The target is alginate O-acetyltransferase from Pseudomonas, possibly a single domain of it.

Target sequence: MAKAPYTRCKLYVDGVDGIAVGDFITTAAGSAYLVQTLRVNRNRPERKHMDCLRWPIAEVPPDARCYEMTWYKR

Starting antibody Fv, numbered sequentially along each chain: VH: EVHLVESGGGLVQPGRSLRLSCAASGFTFSDHHMHWVRQAPGKGLEWVSDIRNDGSTTGYADSVKGRFTVSRDNAKNSLYLQMNSLRGEDTAIYYCAKQGGATEGETTLGLGVWGQGTTVTVSS VL: DIQMTQSPILLSASVGDRVTITCRASQSIIVLLNWYQQRTNGSPRLLIYAADKLASGVPSRFSGSGSGTDFTLTINSLQPDDEADYYCQQSYPYPPWTFGAGTRLEIK

A model of the two together, with the target as the first chain:
């Protein structure tokens, strides 16, 4: 049961050091997300606030920079 | 406060090389992807090249691929474009552009800050 | 490569008018489209990113809409300072990030 592709969502994620706009987040469950915006609070730089597009995992470019997330915020 | 200043433009003969520089200030340079965009006289904008914030990935327009090399030095807050085998069709104003907004800490897919440009003229 | 087609090439309008400029992509770019303004002798300025999000410091009379292949920039209540060239740019996550050919907006 997958969410509709190319829909907007917000992610609040720890531990994805080096992630930048245009990168992908992937999960073990087979979800993927294109990062559209990225904000960090300098007091909590490990916490990333991202506007994303849900992306079909099969459509992630093979040379794309991907970050696998094993836990996530709603 | 956010500033991008291009330099290194000039008049050169076809087949020669030129190196453009872009000095950045007022933001954390190493957090942002950077782009080169050019504009031929009387024409529209043409994307030329980009480089990832950490320098690990580069992209080029087909018209310049194999002739131009983008690089960055994050310690010097500088972006570069090495232009080899220049042709008449490379004649343009070259803009340095920052991906993301003008506000510190805000990052987007748009090119939110632009320099004033540096002019390259390739003429025999 | 994704080709971007803008129309009209030239638009003439009066202060206070509502104007629209369109941009069409040769394949779906979802909502990954930016709009820029360039005044005479000026550098480009980001107006809209992600199809409909207003860039910081841009007046709310500018708005963007569309998804897939067809996109629109709207300027409500045209001001004299809006005389400029306008460009769309696709930002689909694979280079090149191509621009449209531009629309010149003239104020009568």

All structures and binding changes described here come from computation, not from experiment.

## Candidate 1: light-chain Pro93

Light-chain Pro93, in CDR-L3, rests against the target's Phe24, Leu34 and Trp55. What follows from mutating proline 93 to tyrosine?

Prediction: The candidate is expected to bind worse than the starting design, which remains the running best. It has no reliable modelled pose. Tyrosine may be too bulky for this hydrophobic patch, and it lacks proline's backbone constraint.

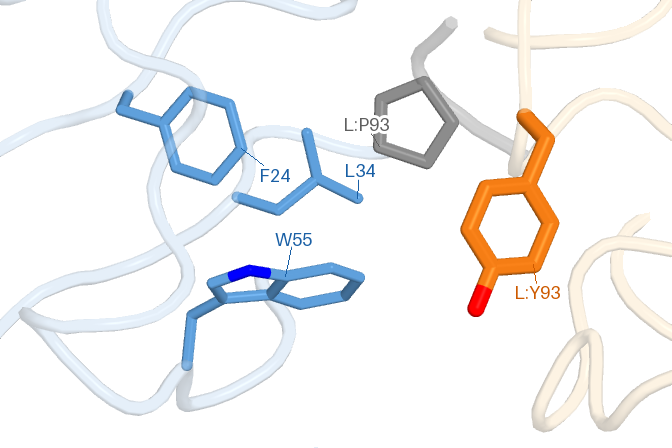
Light-chain proline 93 to tyrosine, overlaid on the earlier pose near Phe24, Leu34 and Trp55, with the old side chain gray, the new one orange and target residues blue. Each close-up shows one of several predicted models, with close polar atoms joined by dashes; some don't hold up in repeat predictions, and the text doesn't count them.

## Candidate 2: light-chain Leu32

In CDR-L1, Leu32 contacts the target's Leu53 and Trp55. How does light-chain leucine 32 to arginine fare?

Prediction: This mutation is predicted to be deleterious and is dropped. The binding geometry becomes uncertain; a long, charged side chain probably suits these nonpolar neighbours poorly.

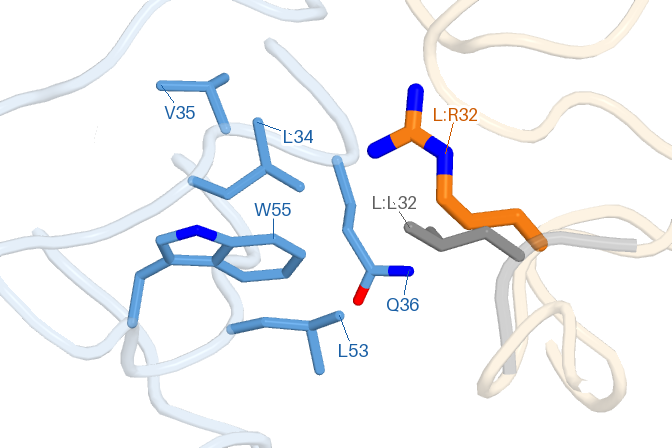
Light-chain leucine 32 to arginine, with target Leu34, Gln36, Leu53 and Trp55.

## Candidate 3: light-chain Tyr92

Tyr92 of CDR-L3 also lies against the target's Trp55. What does light-chain tyrosine 92 to leucine do?

Prediction: The change is predicted to be neutral, so the running best stands. Leucine only grazes Trp55, and heavy-chain Leu109 loses its packing against target Gln36. Neither contact appears essential.

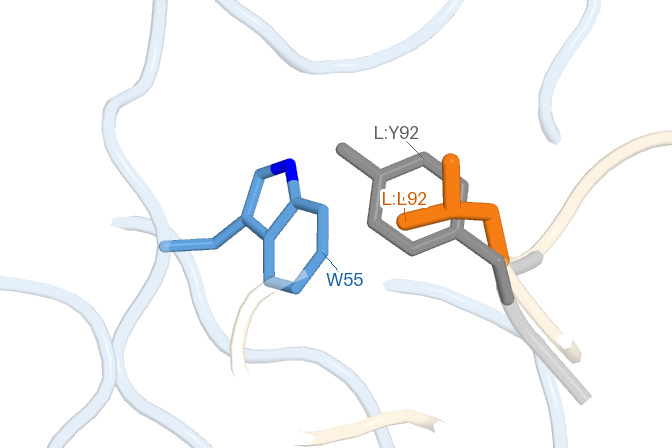
Light-chain tyrosine 92 to leucine, beside target Trp55.

## Candidate 4: heavy-chain Arg52

Arg52, in CDR-H2, forms a salt bridge with the target's Asp23 and leans on its Arg65 despite their like charges. What happens with heavy-chain arginine 52 to tryptophan?

Prediction: The candidate is expected to be a weaker binder and is set aside. Its placement is unresolved, but tryptophan cannot form the salt bridge, which may matter more than relieving repulsion.

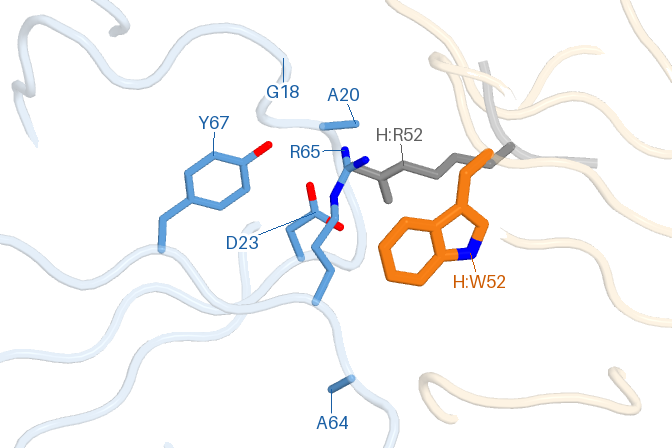
Heavy-chain arginine 52 to tryptophan, with target Asp23, Arg65 and Tyr67.

## Candidate 5: heavy-chain Asn53

Next along CDR-H2, Asn53 just brushes Ala20 in a target loop. What is the effect of heavy-chain asparagine 53 to histidine?

Prediction: It is predicted to bind far better and becomes the running best. His53 hydrogen-bonds to the backbone of target Gly18. In CDR-H3, Gly105 gains a backbone-to-backbone hydrogen bond with target Val40, and Thr108 now contacts target Thr37. The ring may reach a partner that asparagine misses, helping the heavy chain settle.

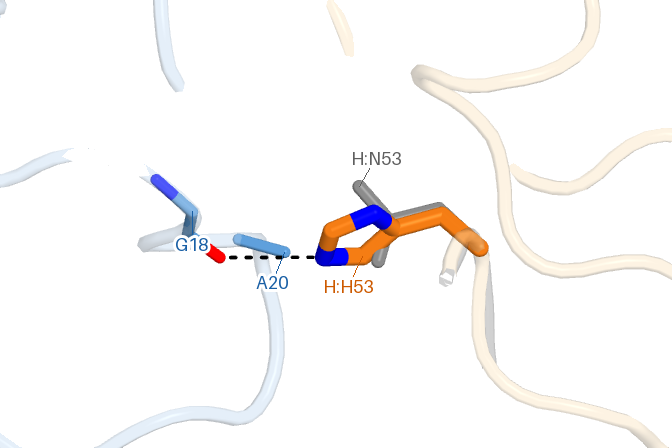
Heavy-chain asparagine 53 to histidine, near target Gly18 and Ala20.

## Candidate 6: heavy-chain Leu109

Leu109 of CDR-H3 sits against the target's Val21 and Gln36. How does heavy-chain leucine 109 to threonine compare?

Prediction: Affinity is expected to stay about the same, and leucine is kept. The smaller threonine makes only slight contact with either residue, suggesting that this packing contributes little.

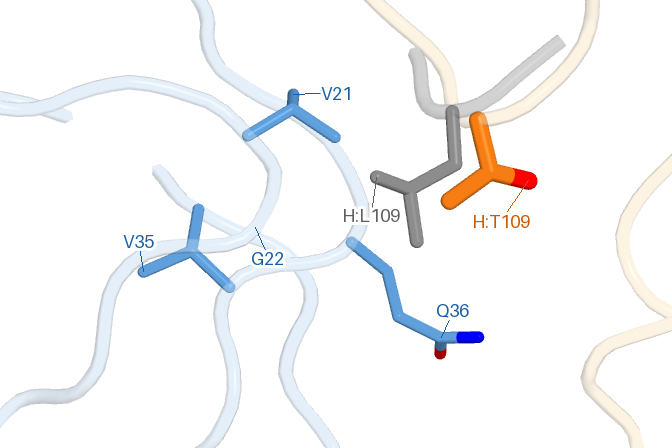
Heavy-chain leucine 109 to threonine, with target Val21 and Gln36.

## Candidate 7: heavy-chain Glu106

In the same loop, Glu106 lies along the target's Arg39. What comes of heavy-chain glutamate 106 to alanine?

Prediction: The mutation is expected to reduce affinity and is not retained. Alanine still contacts Arg39, so the likely cost is losing a long, negative side chain beside a positive one.

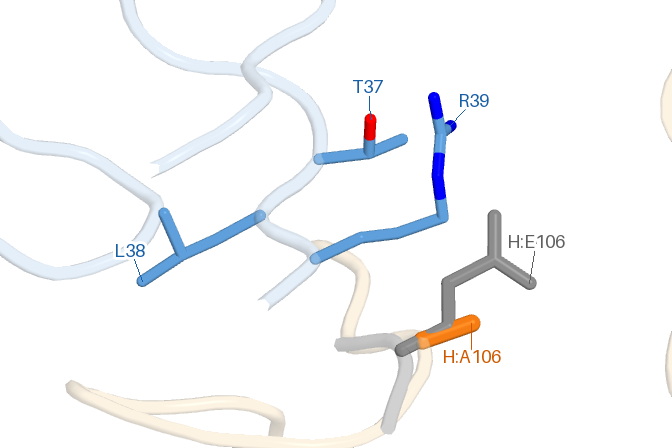
Heavy-chain glutamate 106 to alanine, beside target Leu38 and Arg39.

## Candidate 8: heavy-chain His33

His33, in CDR-H1, hydrogen-bonds to the backbone of target Val21. Where does heavy-chain histidine 33 to asparagine lead?

Prediction: The modelled candidate scores above the running best and replaces it. Asn33 loses the hydrogen bond and only skims Ala20 and Val21, while heavy-chain Gln99 now packs against Val21. A smaller residue may let the surrounding loops fit more closely.

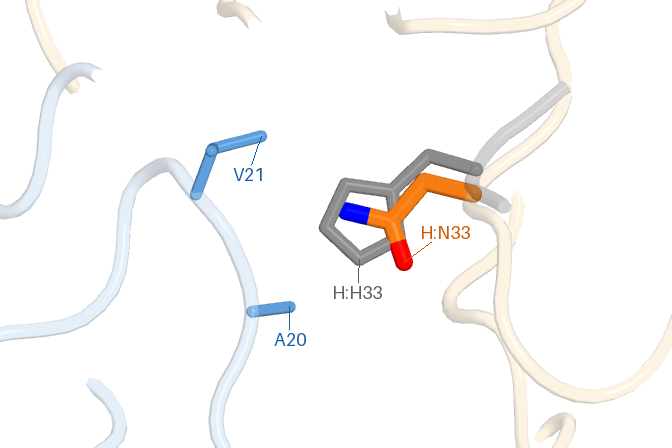
Heavy-chain histidine 33 to asparagine, near target Ala20 and Val21.

## Candidate 9: heavy-chain Thr107

Thr107 of CDR-H3 contacts the target's Val21 and shares a backbone hydrogen bond with its Leu38. What does heavy-chain threonine 107 to valine, replacing a hydroxyl with a methyl, do?

Prediction: It is predicted to bind worse, so threonine stays. Valine keeps both interactions, leaving the decline unexplained by the contacts.

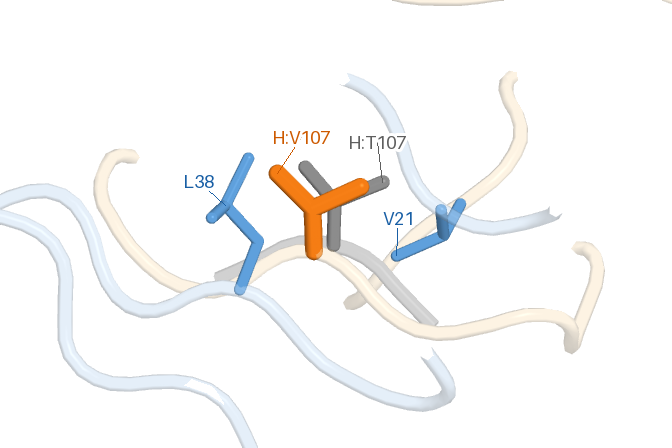
Heavy-chain threonine 107 to valine, with target Val21 and Leu38.

## Candidate 10: light-chain Leu32

In the running best, Leu32 touches the target's Leu34, Gln36, Leu53 and Trp55. How does light-chain leucine 32 to valine turn out?

Prediction: A much weaker binder is expected, with no dependable pose, and leucine remains. Together with the arginine result, this suggests that the site needs both nonpolar character and leucine's reach.

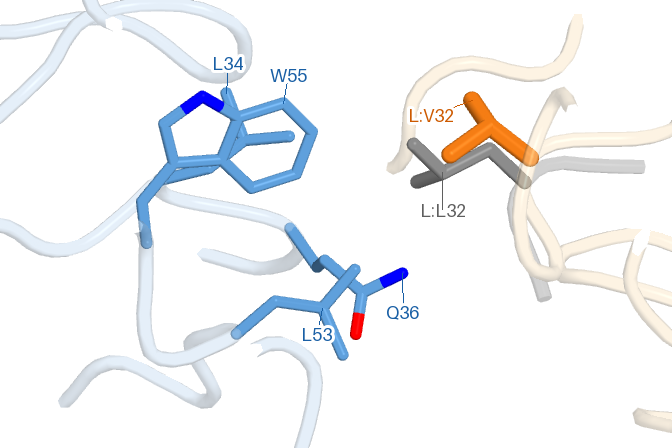
Light-chain leucine 32 to valine, among target Leu34, Gln36, Leu53 and Trp55.

## Candidate 11: heavy-chain Glu106

Glu106 now forms a salt bridge with the target's Arg39 as well as lying against it. What follows from heavy-chain glutamate 106 to aspartate?

Prediction: The change is predicted to be strongly deleterious and is discarded. Asp106 loses the salt bridge and hardly reaches Leu38 or Arg39. Heavy-chain Gly105 loses its bond to target Val40, and Thr107 leaves target Val21, though it gains a hydrogen bond to the Leu38 backbone. Charge alone seems insufficient: the shorter acid may unsettle the loop.

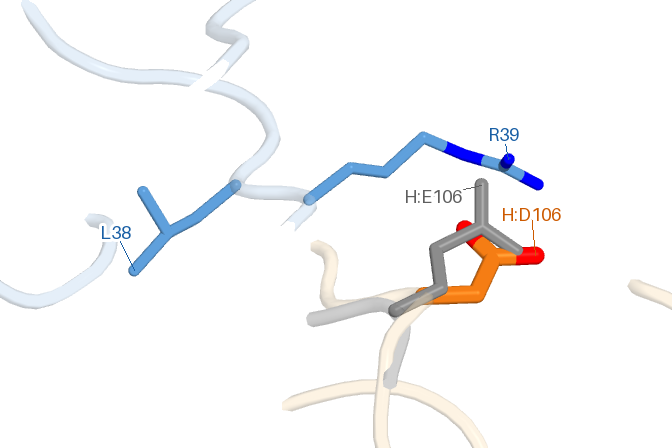
Heavy-chain glutamate 106 to aspartate, beside target Leu38 and Arg39.

## Candidate 12: light-chain Ala50

The backbone of Ala50, in CDR-L2, hydrogen-bonds to the target's Arg8. What is the effect of light-chain alanine 50 to tyrosine?

Prediction: The candidate is predicted to bind far worse, so alanine is kept. The model cannot place it with confidence; there may be no room for a large ring here.

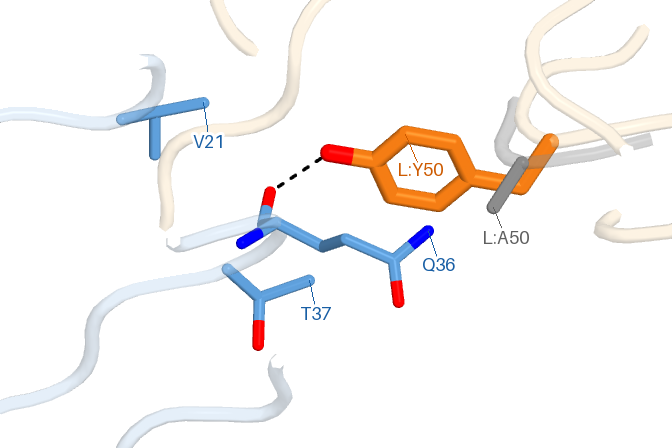
Light-chain alanine 50 to tyrosine, with target Val21, Gln36 and Thr37.

## Candidate 13: heavy-chain Leu109 and light-chain Tyr94

Leu109 contacts the target's Val21 and Gln36, with a backbone-to-backbone hydrogen bond to the latter, while Tyr94 of CDR-L3 rests on target Pro61. How does heavy-chain leucine 109 to phenylalanine fare together with light-chain tyrosine 94 to arginine?

Prediction: The modelled pair scores below the running best, and neither mutation is kept. Phe109 adds contacts with target Gly22 and Leu34 but loses the backbone bond, and heavy-chain Gln99 leaves Val21. Arg94 still touches Pro61 and adds a salt bridge with target Asp63. The losses may outweigh the gains, but neither mutation can be singled out.

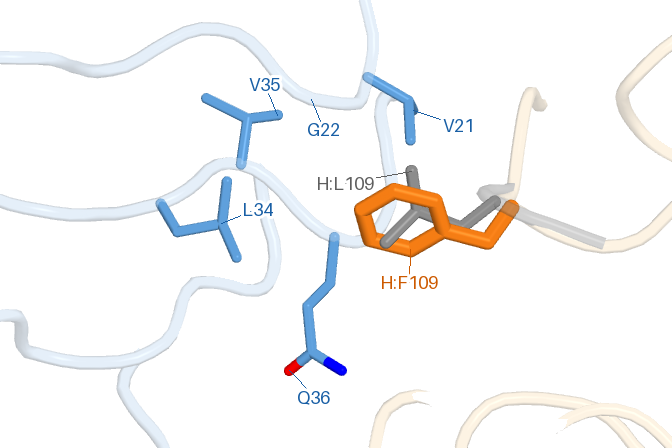
Heavy-chain leucine 109 to phenylalanine, with target Val21, Gly22, Leu34 and Gln36.

## Candidate 14: light-chain Pro93

Pro93 still sits against the target's Phe24, Leu34 and Trp55. What happens with light-chain proline 93 to tryptophan?

Prediction: It is expected to reduce affinity sharply and is dropped. As with tyrosine, no trustworthy pose emerges, consistent with a snug site that favors a compact, rigid residue.

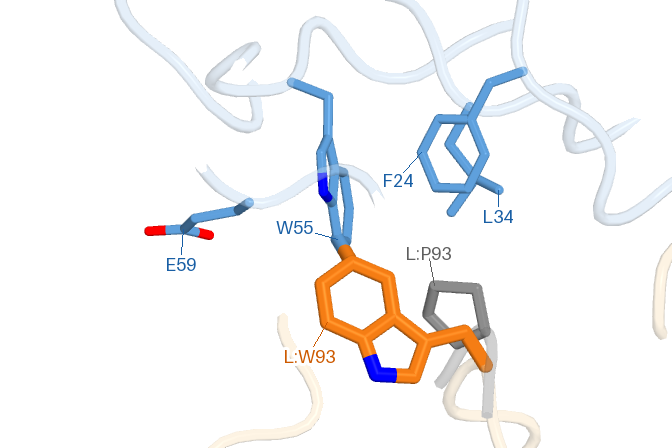
Light-chain proline 93 to tryptophan, near target Phe24, Leu34 and Trp55.

## Candidate 15: heavy-chain Gln99 and light-chain Ile30

Gln99 of CDR-H3 contacts the target's Val21, and Ile30 of CDR-L1 lies against its Tyr6 and Trp55. What comes of combining heavy-chain glutamine 99 to valine with light-chain isoleucine 30 to proline?

Prediction: The pair is predicted to be beneficial and becomes the running best. Pro30 keeps both aromatic contacts, while Val99 only grazes Val21. Heavy-chain Thr108 loses its packing against target Thr37, as does light-chain Leu32 against target Gln36. These contacts do not explain the gain. Proline may stiffen its loop, but neither mutation is tested alone.

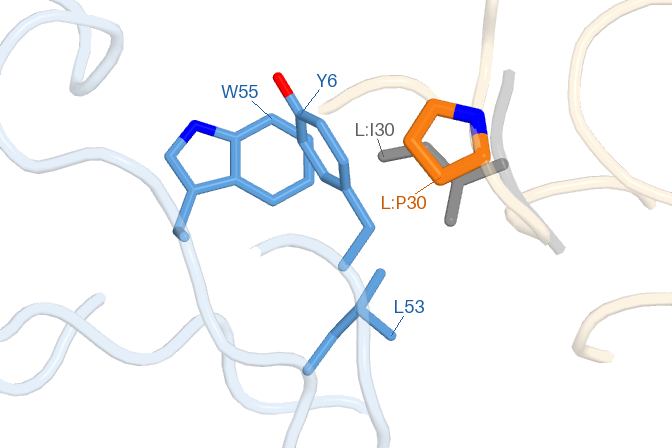
Light-chain isoleucine 30 to proline, with target Tyr6, Leu53 and Trp55.

## What the predictions favor

Candidate 15 is the overall best, with a confidently modelled interface, and is predicted to bind far better than the starting design. It carries heavy-chain histidine 33 to asparagine, asparagine 53 to histidine and glutamine 99 to valine, plus light-chain isoleucine 30 to proline.

Final sequence: VH: EVHLVESGGGLVQPGRSLRLSCAASGFTFSDHNMHWVRQAPGKGLEWVSDIRHDGSTTGYADSVKGRFTVSRDNAKNSLYLQMNSLRGEDTAIYYCAKVGGATEGETTLGLGVWGQGTTVTVSS VL: DIQMTQSPILLSASVGDRVTITCRASQSIPVLLNWYQQRTNGSPRLLIYAADKLASGVPSRFSGSGSGTDFTLTINSLQPDDEADYYCQQSYPYPPWTFGAGTRLEIK

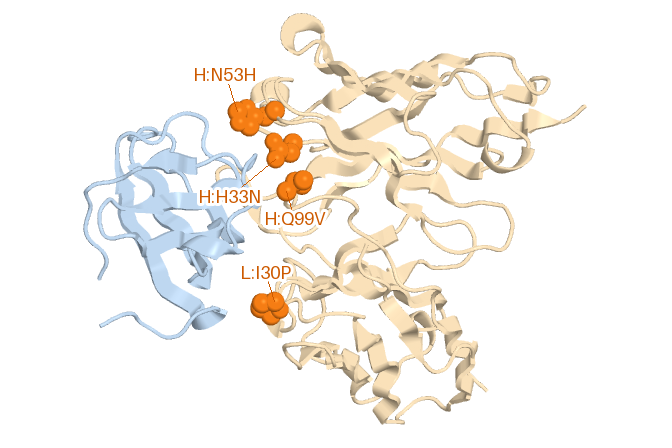
The final complex, with the target pale blue, the binder pale orange and side chains that differ from the start as orange spheres.

On the light chain, the predictions favor closely fitting nonpolar residues around the target's Trp55: leucine at 32, proline at 93 and proline or isoleucine at 30. Tyr92 tolerates leucine. A small residue suits position 50, whose backbone meets target Arg8, also the salt-bridge partner of light-chain Asp52.

On the heavy chain, they favor well-placed polar groups: Arg52 for target Asp23, His53 for the Gly18 backbone, and Glu106 for Arg39. Asparagine is preferred to histidine at 33, and threonine to valine at 107. The backbones of Gly105, Thr107 and Leu109 pair with target Val40, Leu38 and Gln36, an arrangement that seems worth preserving, although position 109 tolerates threonine.

The predictions argue against large aromatics at light-chain 50 and 93 or heavy-chain 52, arginine or valine at light-chain 32, and shorter side chains at heavy-chain 106, even one that keeps the charge.